Designing a minibinder against adenosylmethionine decarboxylase

The target is adenosylmethionine decarboxylase from Acidobacteriota: MVIREAPILYSVDLGECEALAALKPEDIIATFASALERAGATVVQTLSHAYPGAGLTSVLVLRESHAVLHTWPETGTVNIDIFSCSTRLKSLEAVNELSRFLGARQVSVQEIPRADGHSAGVPSQPRA

The starting design is an 84-residue minibinder: NNSRATPEEYRAVLERLQALARESARANGIDPDEEFVLGYEDSLQANVDYPAAHSVTVDRLAAFEQLMAQVTRLVMEEFAKLRQ

Here is the predicted structure of the unmutated complex.
């Protein structure tokens, strides 16, 4: 329960997800939720919107954080954000599980630490 | 189909969601300047960047905003429970 570190944002892009087009949105969501719980999160609620023929946005509200999933079946791409106030290593374990489920052949991970409370005014760096 | 959203429309969505995050924090007794809220605002920037990178339609961006507004309220409610 103790949150002592500044939050970390894990920004993940999965490319060439070979299984994506054949998977049902609910199976993708359930798999990610299970992976997050195995990684030590408590999933409080899931909120989702499926765009017929165009993909899925799903947010998993966790006890002390949230995770967002976007799928883009037309390009085989999945974006994942995990905003975490706990251990970084567990978040990447959940990402790896989902990556295998999706059959991703390309993975890009950025860890974006939040500036500490003493570093007011430091701008975020643009993403690559 | 619907036209593609513009950079100005993405920025407006981000600004509305970040304002809602601060409002939702206050409604739940959370200081909107504490680390959790500031970090949540950063996560909103990241999540607006994804639809922007995919050049989504105005309708898809509107649906995204409605979803994220619900999420924002729930996230602040859940964080407030931890403070109790």
């Amino acid at each position: 329960m103790v949150i002592r570190e500044a939050p970390i944002l894990y920004s993940v892009d999965l490319g060439e997800c070979e299984a994506l087009a054949a998977l049902k949105p609910e199976d993708i969501i359930a798999t990610f939720a299970s992976a997050l719980e195995r990684a030590g999160a408590t999933v409080v609620q899931t909120l989702s919107h499926a765009y017929p023929g165009a993909g899925l946005t799903s947010v998993l509200v966790l006890r002390e954080s949230h995770a967002v999933l976007h799928t883009w079946p037309e390009t085989g791409t999945v974006n994942i954000d995990i905003f975490s106030c706990s251990t970084r290593l567990k978040s990447l374990e959940a990402v790896n599980e989902l990556s295998r489920f999706l059959g991703a052949r390309q993975v890009s991970v950025q860890e974006i630490p939040r500036a500490d409370g003493h570093s007011a005014g430091v701008p975020s760096q643009p993403r690559a | 189909n619907n036209s593609r959203a513009t950079p100005e429309e993405y920025r407006a969505v981000l600004e509305r969601l970040q304002a809602l995050a601060r409002e939702s924090a206050r409604a739940n007794g959370i200081d909107p300047d504490e680390e959790f809220v500031l970090g949540y605002e950063d996560s909103l920037q990241a999540n607006v960047d994804y639809p922007a990178a995919h050049s989504v339609t105005v309708d898809r961006l509107a649906a995204f905003e409605q979803l994220m507004a619900q999420v924002t309220r729930l996230v602040m409610e859940e964080f407030a429970k931890l403070r109790q």

The site is a face of the target's β-strands with the adjoining loops. Binder helix 2 runs past target Phe83, the polar Ser11, His70 and Asp81, and Trp72. Binder helix 3 covers the hydrophobic target residues Leu47, Val59 and Val61. All structures and effects on binding here are computed predictions, not measurements. Each variant carries mutations in the binder and is compared with the reference, the best design so far, from which it is made.

Does p.Ala63Thr compromise predicted binding relative to the starting design? Yes, it does. In helix 3, Ala63 rests against target His49 and Tyr51, whereas threonine keeps only His49. Binder His54 and Val56 also lose touch with target Trp72, suggesting that the branched side chain shifts how the binder sits.

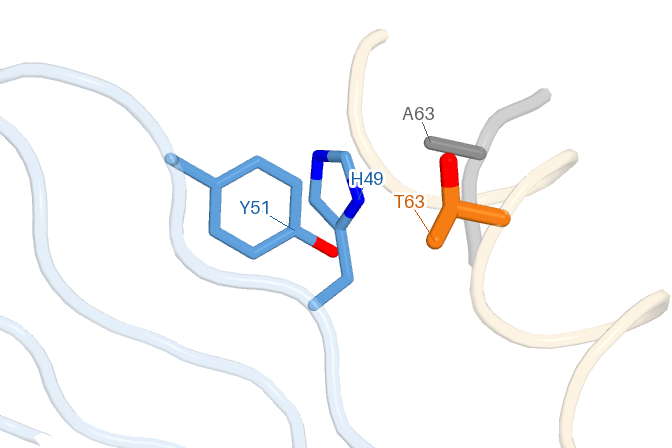
p.Ala63Thr beside target His49 and Tyr51, with the old side chain gray, the new one orange and target residues blue. Only one of the repeated predictions is pictured each time, with dashes for its possible hydrogen bonds; some don't hold up in repeat predictions, and the text doesn't count them.

Would p.Asn47Ile make the binder better? Probably not; it looks far worse in the prediction. Isoleucine in this helix 2 position touches target Val68 and His70 but cannot form asparagine's hydrogen bond to His70. Binder Tyr50 also loses its bond to target Ser11, so this patch seems to need a polar partner.

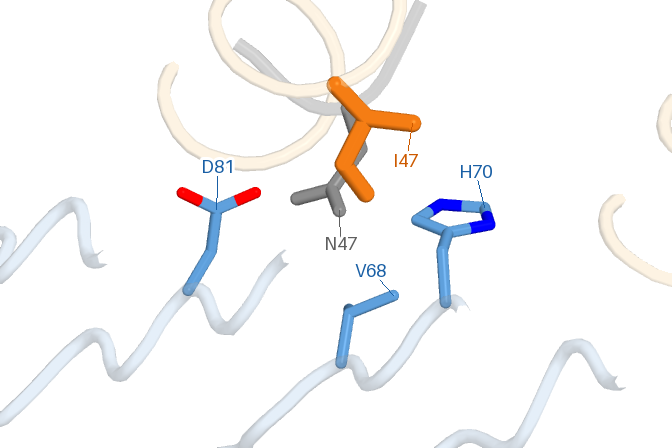
p.Asn47Ile with target Val68, His70 and Asp81.

Is p.Leu38Gln/p.Glu78Asp likely to strengthen binding? No, it is predicted to weaken it. Leu38 in helix 2 only grazes target Arg114, while Glu78 in helix 3 lies against target Val44. Neither replacement holds a steady contact. Aspartate may be too short to reach, though either mutation could be responsible.

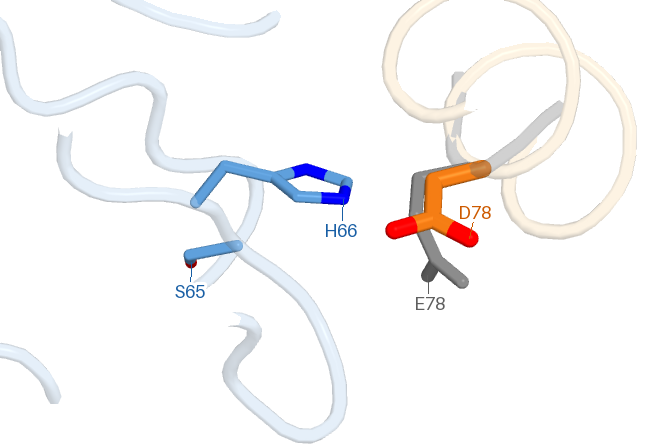
p.Glu78Asp near target Ser65 and His66, with the old binder laid onto the new pose.

Is it correct to say that p.His54Leu/p.Ala63Leu/p.Glu78Val outperforms the reference in predicted binding? Incorrect; it falls far short. In the reference, His54 hydrogen-bonds to target Trp72, Ala63 meets target His49 and Tyr51, and Glu78 meets target Val44. The variant cannot be placed reliably on the target, so there are no new contacts to explain the loss.

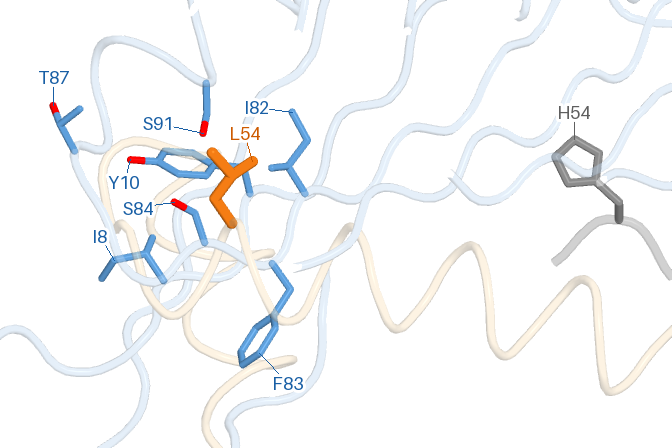
p.His54Leu with target Ile8, Tyr10 and Phe83, the variant laid onto the earlier design's pose.

Does p.Leu82Val compromise modelled binding? No, it roughly matches the reference, which stays in place. Both side chains lie against target loop residues Arg63 and Glu64, so a smaller one appears sufficient at this end of helix 3.

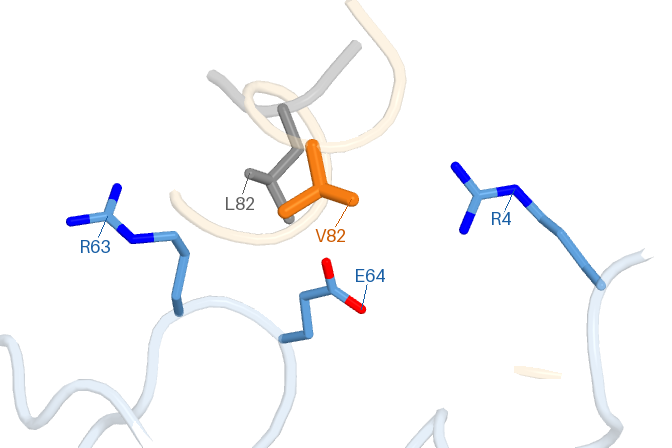
p.Leu82Val with target Arg4, Arg63 and Glu64.

Would p.Arg60Asn make the binder better? Probably, yes; predicted binding improves, and this becomes the reference. Arg60 in helix 3 contacts target Tyr51 and Trp72 and hydrogen-bonds to the target backbone at Ala54 and Thr71. Asparagine keeps only Tyr51. Binder Tyr50, Phe64 and Val75 gain contacts with target Trp72, Thr57 and Ser65, respectively, although Tyr50 loses its hydrogen bonds. The shorter residue may let the helices settle differently, but the contacts do not readily explain the gain.

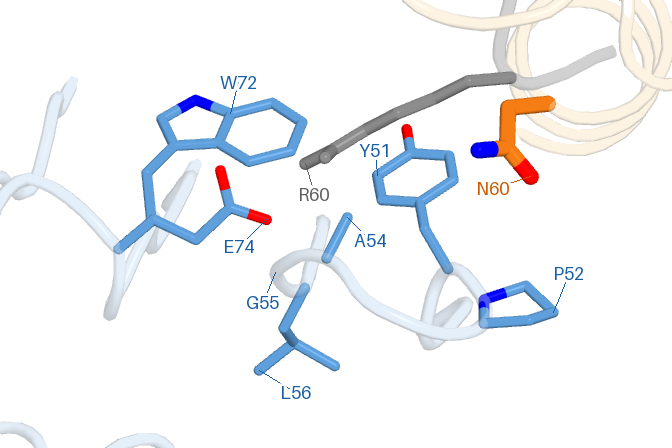
p.Arg60Asn with target Tyr51, Ala54 and Trp72.

Is p.Asn47Gln/p.Pro51Met likely to strengthen binding? Yes, the predicted gain is large, and both mutations are carried forward. In the reference, Asn47 now only touches target Val68; glutamine adds hydrogen bonds to target His70 and Asp81. Pro51 has no steady contact, and methionine just brushes target Tyr51, His70 and Trp72. Better hydrogen bonding and removing a proline from helix 2 could both contribute.

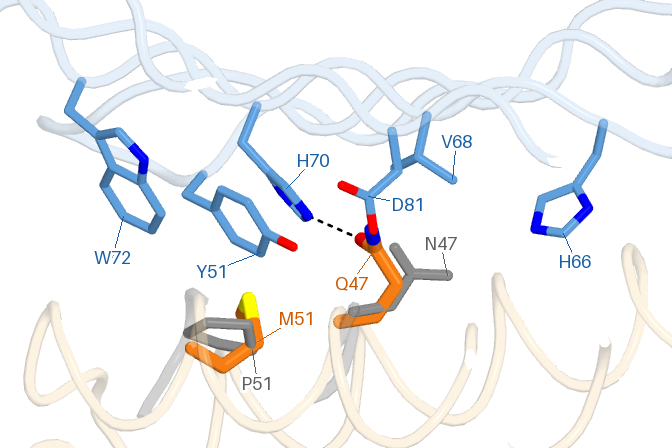
p.Asn47Gln/p.Pro51Met with target Val68, His70, Trp72 and Asp81.

Is it correct to expect p.Glu35Arg/p.Phe36Asn/p.Gln47Gly to outperform the reference? Incorrect; its computed binding is much worse. Arg35 touches the target loop around Arg114 but cannot keep glutamate's salt bridge to it. Asn36 retains target Phe83 while losing Ser65 and Cys85, and Gly47 gives up the bonds to target His70 and Asp81. Any of these losses along helix 2 could matter.

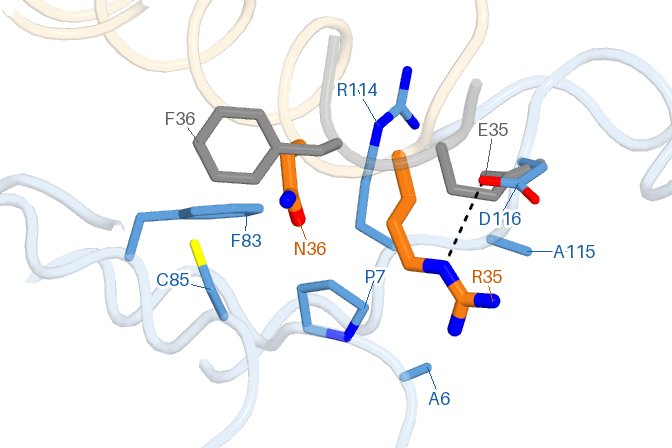
p.Glu35Arg/p.Phe36Asn with target Pro7, Phe83, Cys85 and Arg114.

Does p.Gln47Asn/p.Tyr50Arg compromise predicted binding? No, it comes out about level, and the reference is retained. Asn47 here makes the same hydrogen bonds as glutamine. One turn along helix 2, Tyr50 is again bonded to target Ser11 and Asp81 in the reference. Arginine keeps the Ser11 bond and forms salt bridges with target Asp13 and Asp81, but loses the contact with target His70. Gains and losses may cancel.

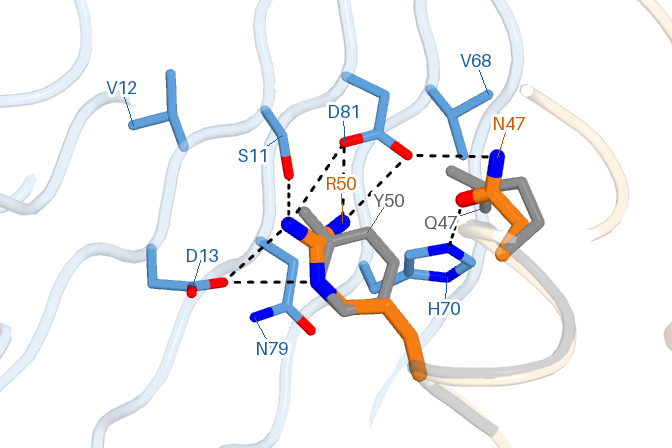
p.Gln47Asn/p.Tyr50Arg with target Ser11, Asp13, His70 and Asp81.

Would p.Asn60Gln/p.Leu67Val/p.Glu78Arg make the binder better? Probably not; the prediction is far worse. Along helix 3, Asn60 meets target Tyr51, Leu67 covers target Leu47, Ser48 and Thr57, and Glu78 meets target Val44. Shortening the leucine or reversing the charge might disrupt this face, but the variant's placement is too uncertain to tell.

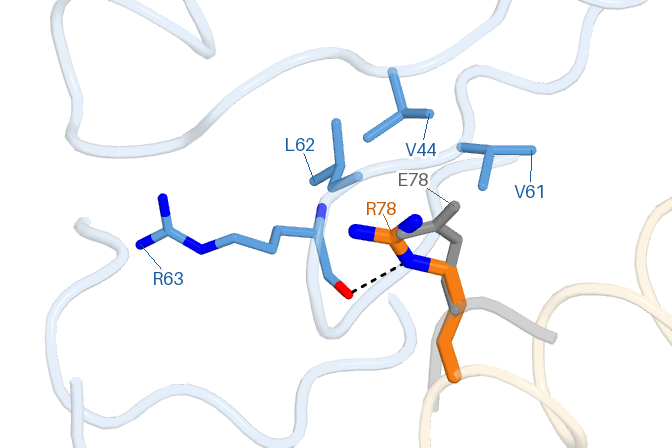
p.Glu78Arg with target Val44, Val61, Leu62 and Arg63.

Is p.Leu82Trp likely to strengthen binding? No, it is predicted to be neutral and is not kept. Leu82 now touches target Met1 and Arg63, while tryptophan reaches target Ile3, Arg63, Glu64 and Cys85. Binder Val75 and Phe79 lose contact with target Ser65 and Cys85, respectively, so the large ring may simply trade one contact for another.

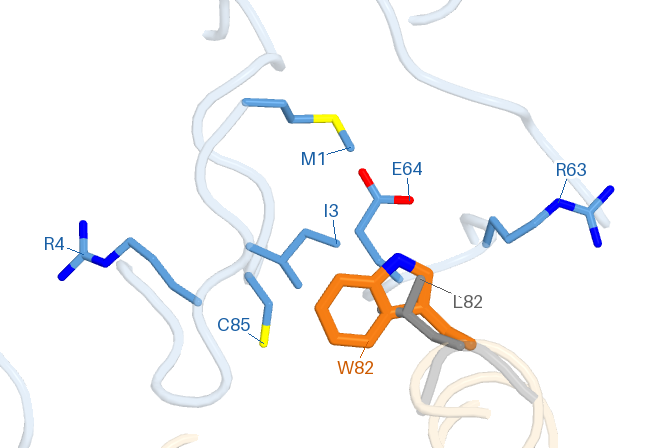
p.Leu82Trp with target Met1, Ile3, Arg63, Glu64 and Cys85.

Is it correct to say that p.Leu38Pro/p.Tyr50Trp/p.Val75Met beats the reference in modelled binding? Incorrect; it trails by a wide margin. Trp50 lies against target His70, Trp72 and Asn79 but lacks tyrosine's bonds to Ser11 and Asp81. Met75 adds target Val61 to valine's contacts. Pro38 grazes target Arg114 as leucine does, yet may distort helix 2, and binder Glu35 loses its salt bridge. The individual effects cannot be separated.

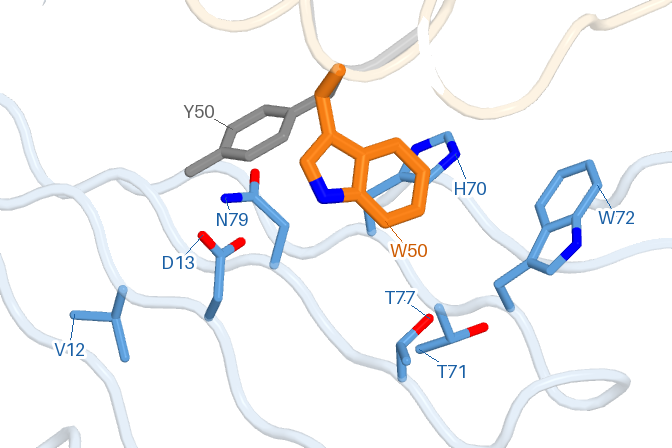
p.Tyr50Trp with target His70, Trp72 and Asn79.

Does p.Glu35Arg/p.Val75Phe compromise predicted binding? Yes, severely. Arg35 again forfeits the salt bridge to target Arg114, bringing a like charge into its neighborhood. In helix 3, Val75 sits against target Ser65 and His66, whereas phenylalanine exchanges His66 for Phe83, and binder Leu74 slips off target Leu47. Charge reversal and added bulk are both plausible causes.

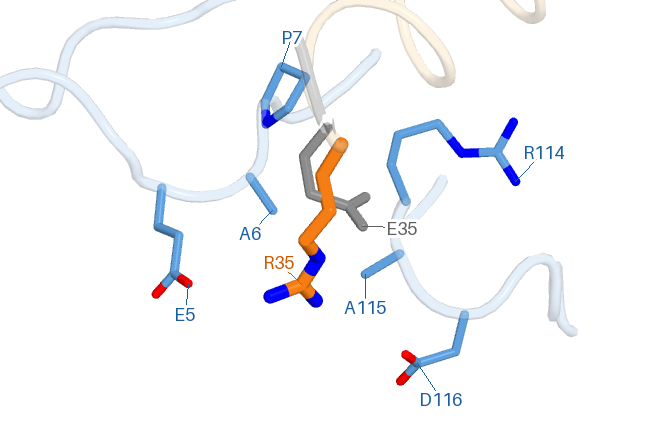
p.Glu35Arg with target Ala6, Arg114 and Ala115.

Would p.Ser43Ala/p.Ala46Asn/p.Tyr50Arg make the binder better? Probably, yes; it is predicted to bind better and becomes the reference. Ala43 keeps serine's contact with target Phe83 and adds Leu9. Ala46 scarcely reaches the target, but asparagine touches target Leu9 and hydrogen-bonds to Ser11 and Asp81. Arg50 keeps tyrosine's Ser11 bond, adds one to the backbone of target Val12, and pairs with target Asp13 and Asp81. Since Arg50 brings no net gain alongside p.Gln47Asn, the benefit may depend on its helix 2 neighbors.

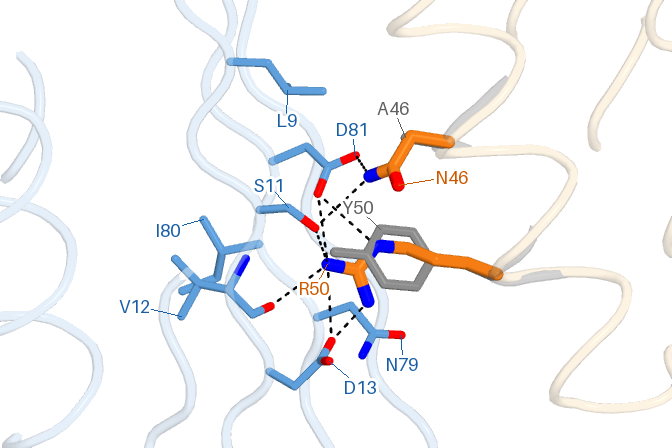
p.Ala46Asn/p.Tyr50Arg with target Leu9, Ser11, Asp13 and Asp81.

Is p.Arg50Ser/p.Leu67Ser/p.Val75Tyr likely to strengthen binding? No, it is expected to weaken it greatly. Ser50 holds none of arginine's contacts with the acidic patch. Ser67 hydrogen-bonds to target His49 but abandons leucine's place against target Leu47, Ser48 and Thr57. Tyr75, like phenylalanine, swaps target His66 for Phe83. Lost charge pairing and poorer hydrophobic fit may both contribute.

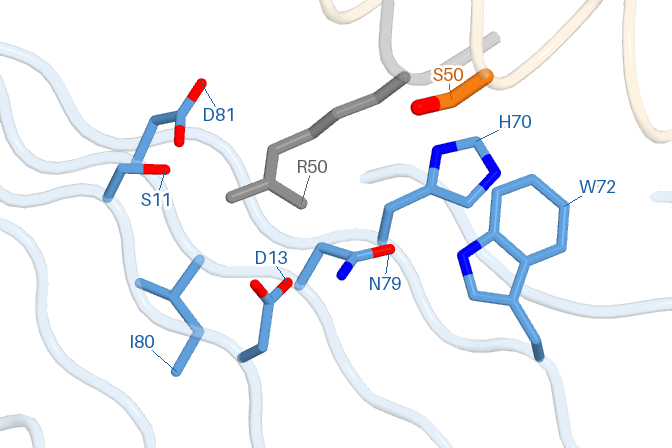
p.Arg50Ser with target Ser11, Asp13, Asn79 and Asp81.

Is it correct to say that p.Met51Phe outperforms the reference? Incorrect; predicted binding is on par, and methionine stays. Met51 now rests on target Trp72, and phenylalanine extends this to target Tyr51 and His70. A ring seems to fit among these aromatic residues, but the extra contact brings no evident benefit.

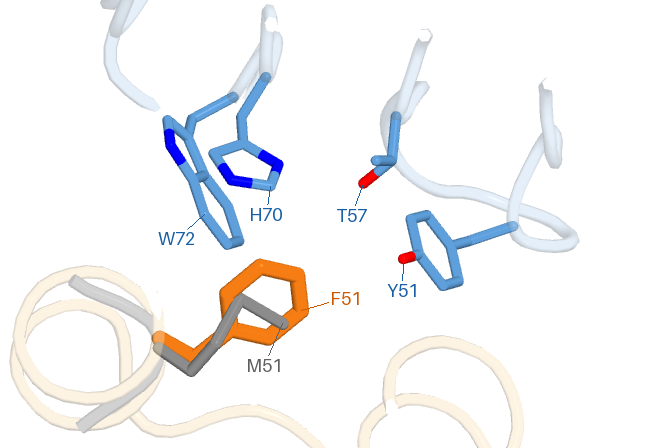
p.Met51Phe with target Tyr51, His70 and Trp72.

Does p.Phe36Tyr/p.Phe64Leu/p.Leu74Met compromise computed binding? No, it about equals the reference, which is unchanged. Tyr36 keeps the ring's contacts with target Ser65, Phe83 and Cys85 and adds a hydrogen bond to Ser65. Leu64 only skims target His70, where phenylalanine sits steadily, and Met74 adds target Gln45 to Leu47 and Val61. Binder Asp42 loses its salt bridge to target Arg114. These changes may be individually mild or may offset one another.

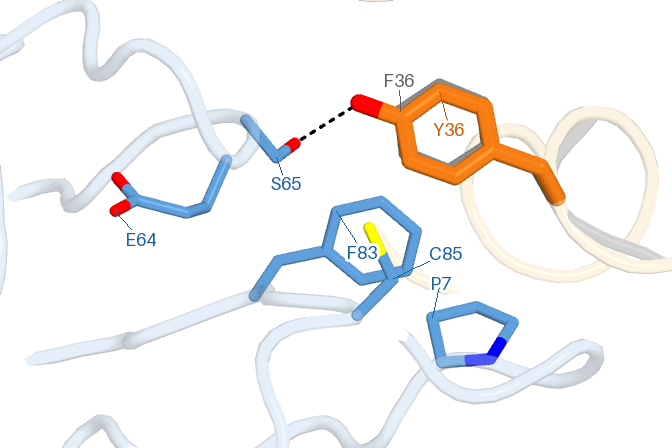
p.Phe36Tyr with target Ser65, Phe83 and Cys85.

Would p.Tyr40Phe/p.Asn60Gln make the binder better? Probably not; predicted binding looks unchanged, and neither mutation is kept. Phe40 touches target His66 and Phe83 just as tyrosine does, suggesting that the hydroxyl is dispensable. Gln60 preserves the contact with target Tyr51. Its tolerance here points toward p.Leu67Val or p.Glu78Arg as the source of the earlier large loss.

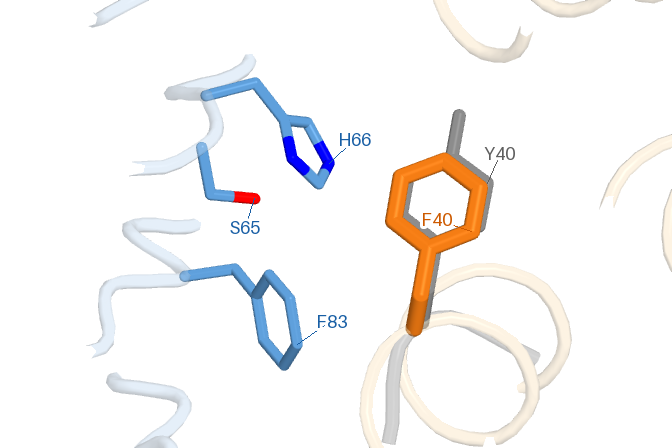
p.Tyr40Phe with target Ser65, His66 and Phe83.

The best design overall carries p.Ser43Ala/p.Ala46Asn/p.Asn47Gln/p.Tyr50Arg/p.Pro51Met/p.Arg60Asn. It has a confidently modelled interface and is predicted to bind far better than the start: NNSRATPEEYRAVLERLQALARESARANGIDPDEEFVLGYEDALQNQVDRMAAHSVTVDNLAAFEQLMAQVTRLVMEEFAKLRQ

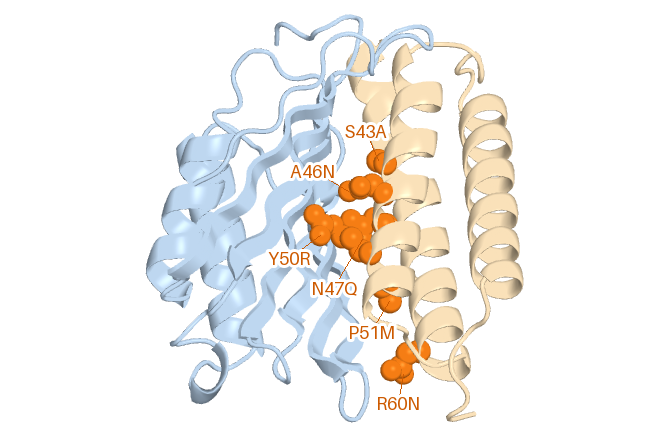
The final complex, with the target pale blue, the binder pale orange and side chains that differ from the start as orange spheres.

Against this target, the predictions favor a polar center on binder helix 2. An amide at position 47 bonds to target His70 and Asp81, while Asn46 and Arg50, adopted together with the small Ala43, engage the patch formed by target Ser11, Asp13 and Asp81. Nearby, the favored designs keep aromatic rings at binder positions 36 and 40 against target Phe83, and Glu35 opposite target Arg114. Methionine and phenylalanine serve about equally at binder position 51, beside target Trp72.

On helix 3, the predictions favor an amide over arginine at position 60 and a small alanine at 63. The favored designs also retain Leu67 and a hydrophobic residue at 74 against target Leu47, a compact Val75 beside target His66, and Glu78 reaching target Val44, though the evidence for these comes from combined mutations. Binder position 82 tolerates both smaller and larger hydrophobic residues.

Single mutations argue against isoleucine at binder position 47 and threonine at 63. Combined ones counsel caution over reversing the charge at 35 or 78, putting proline or glycine into helix 2, removing the hydrogen bonds at 50, shortening 67 and enlarging 75. Extra contact alone does not reliably improve predicted binding.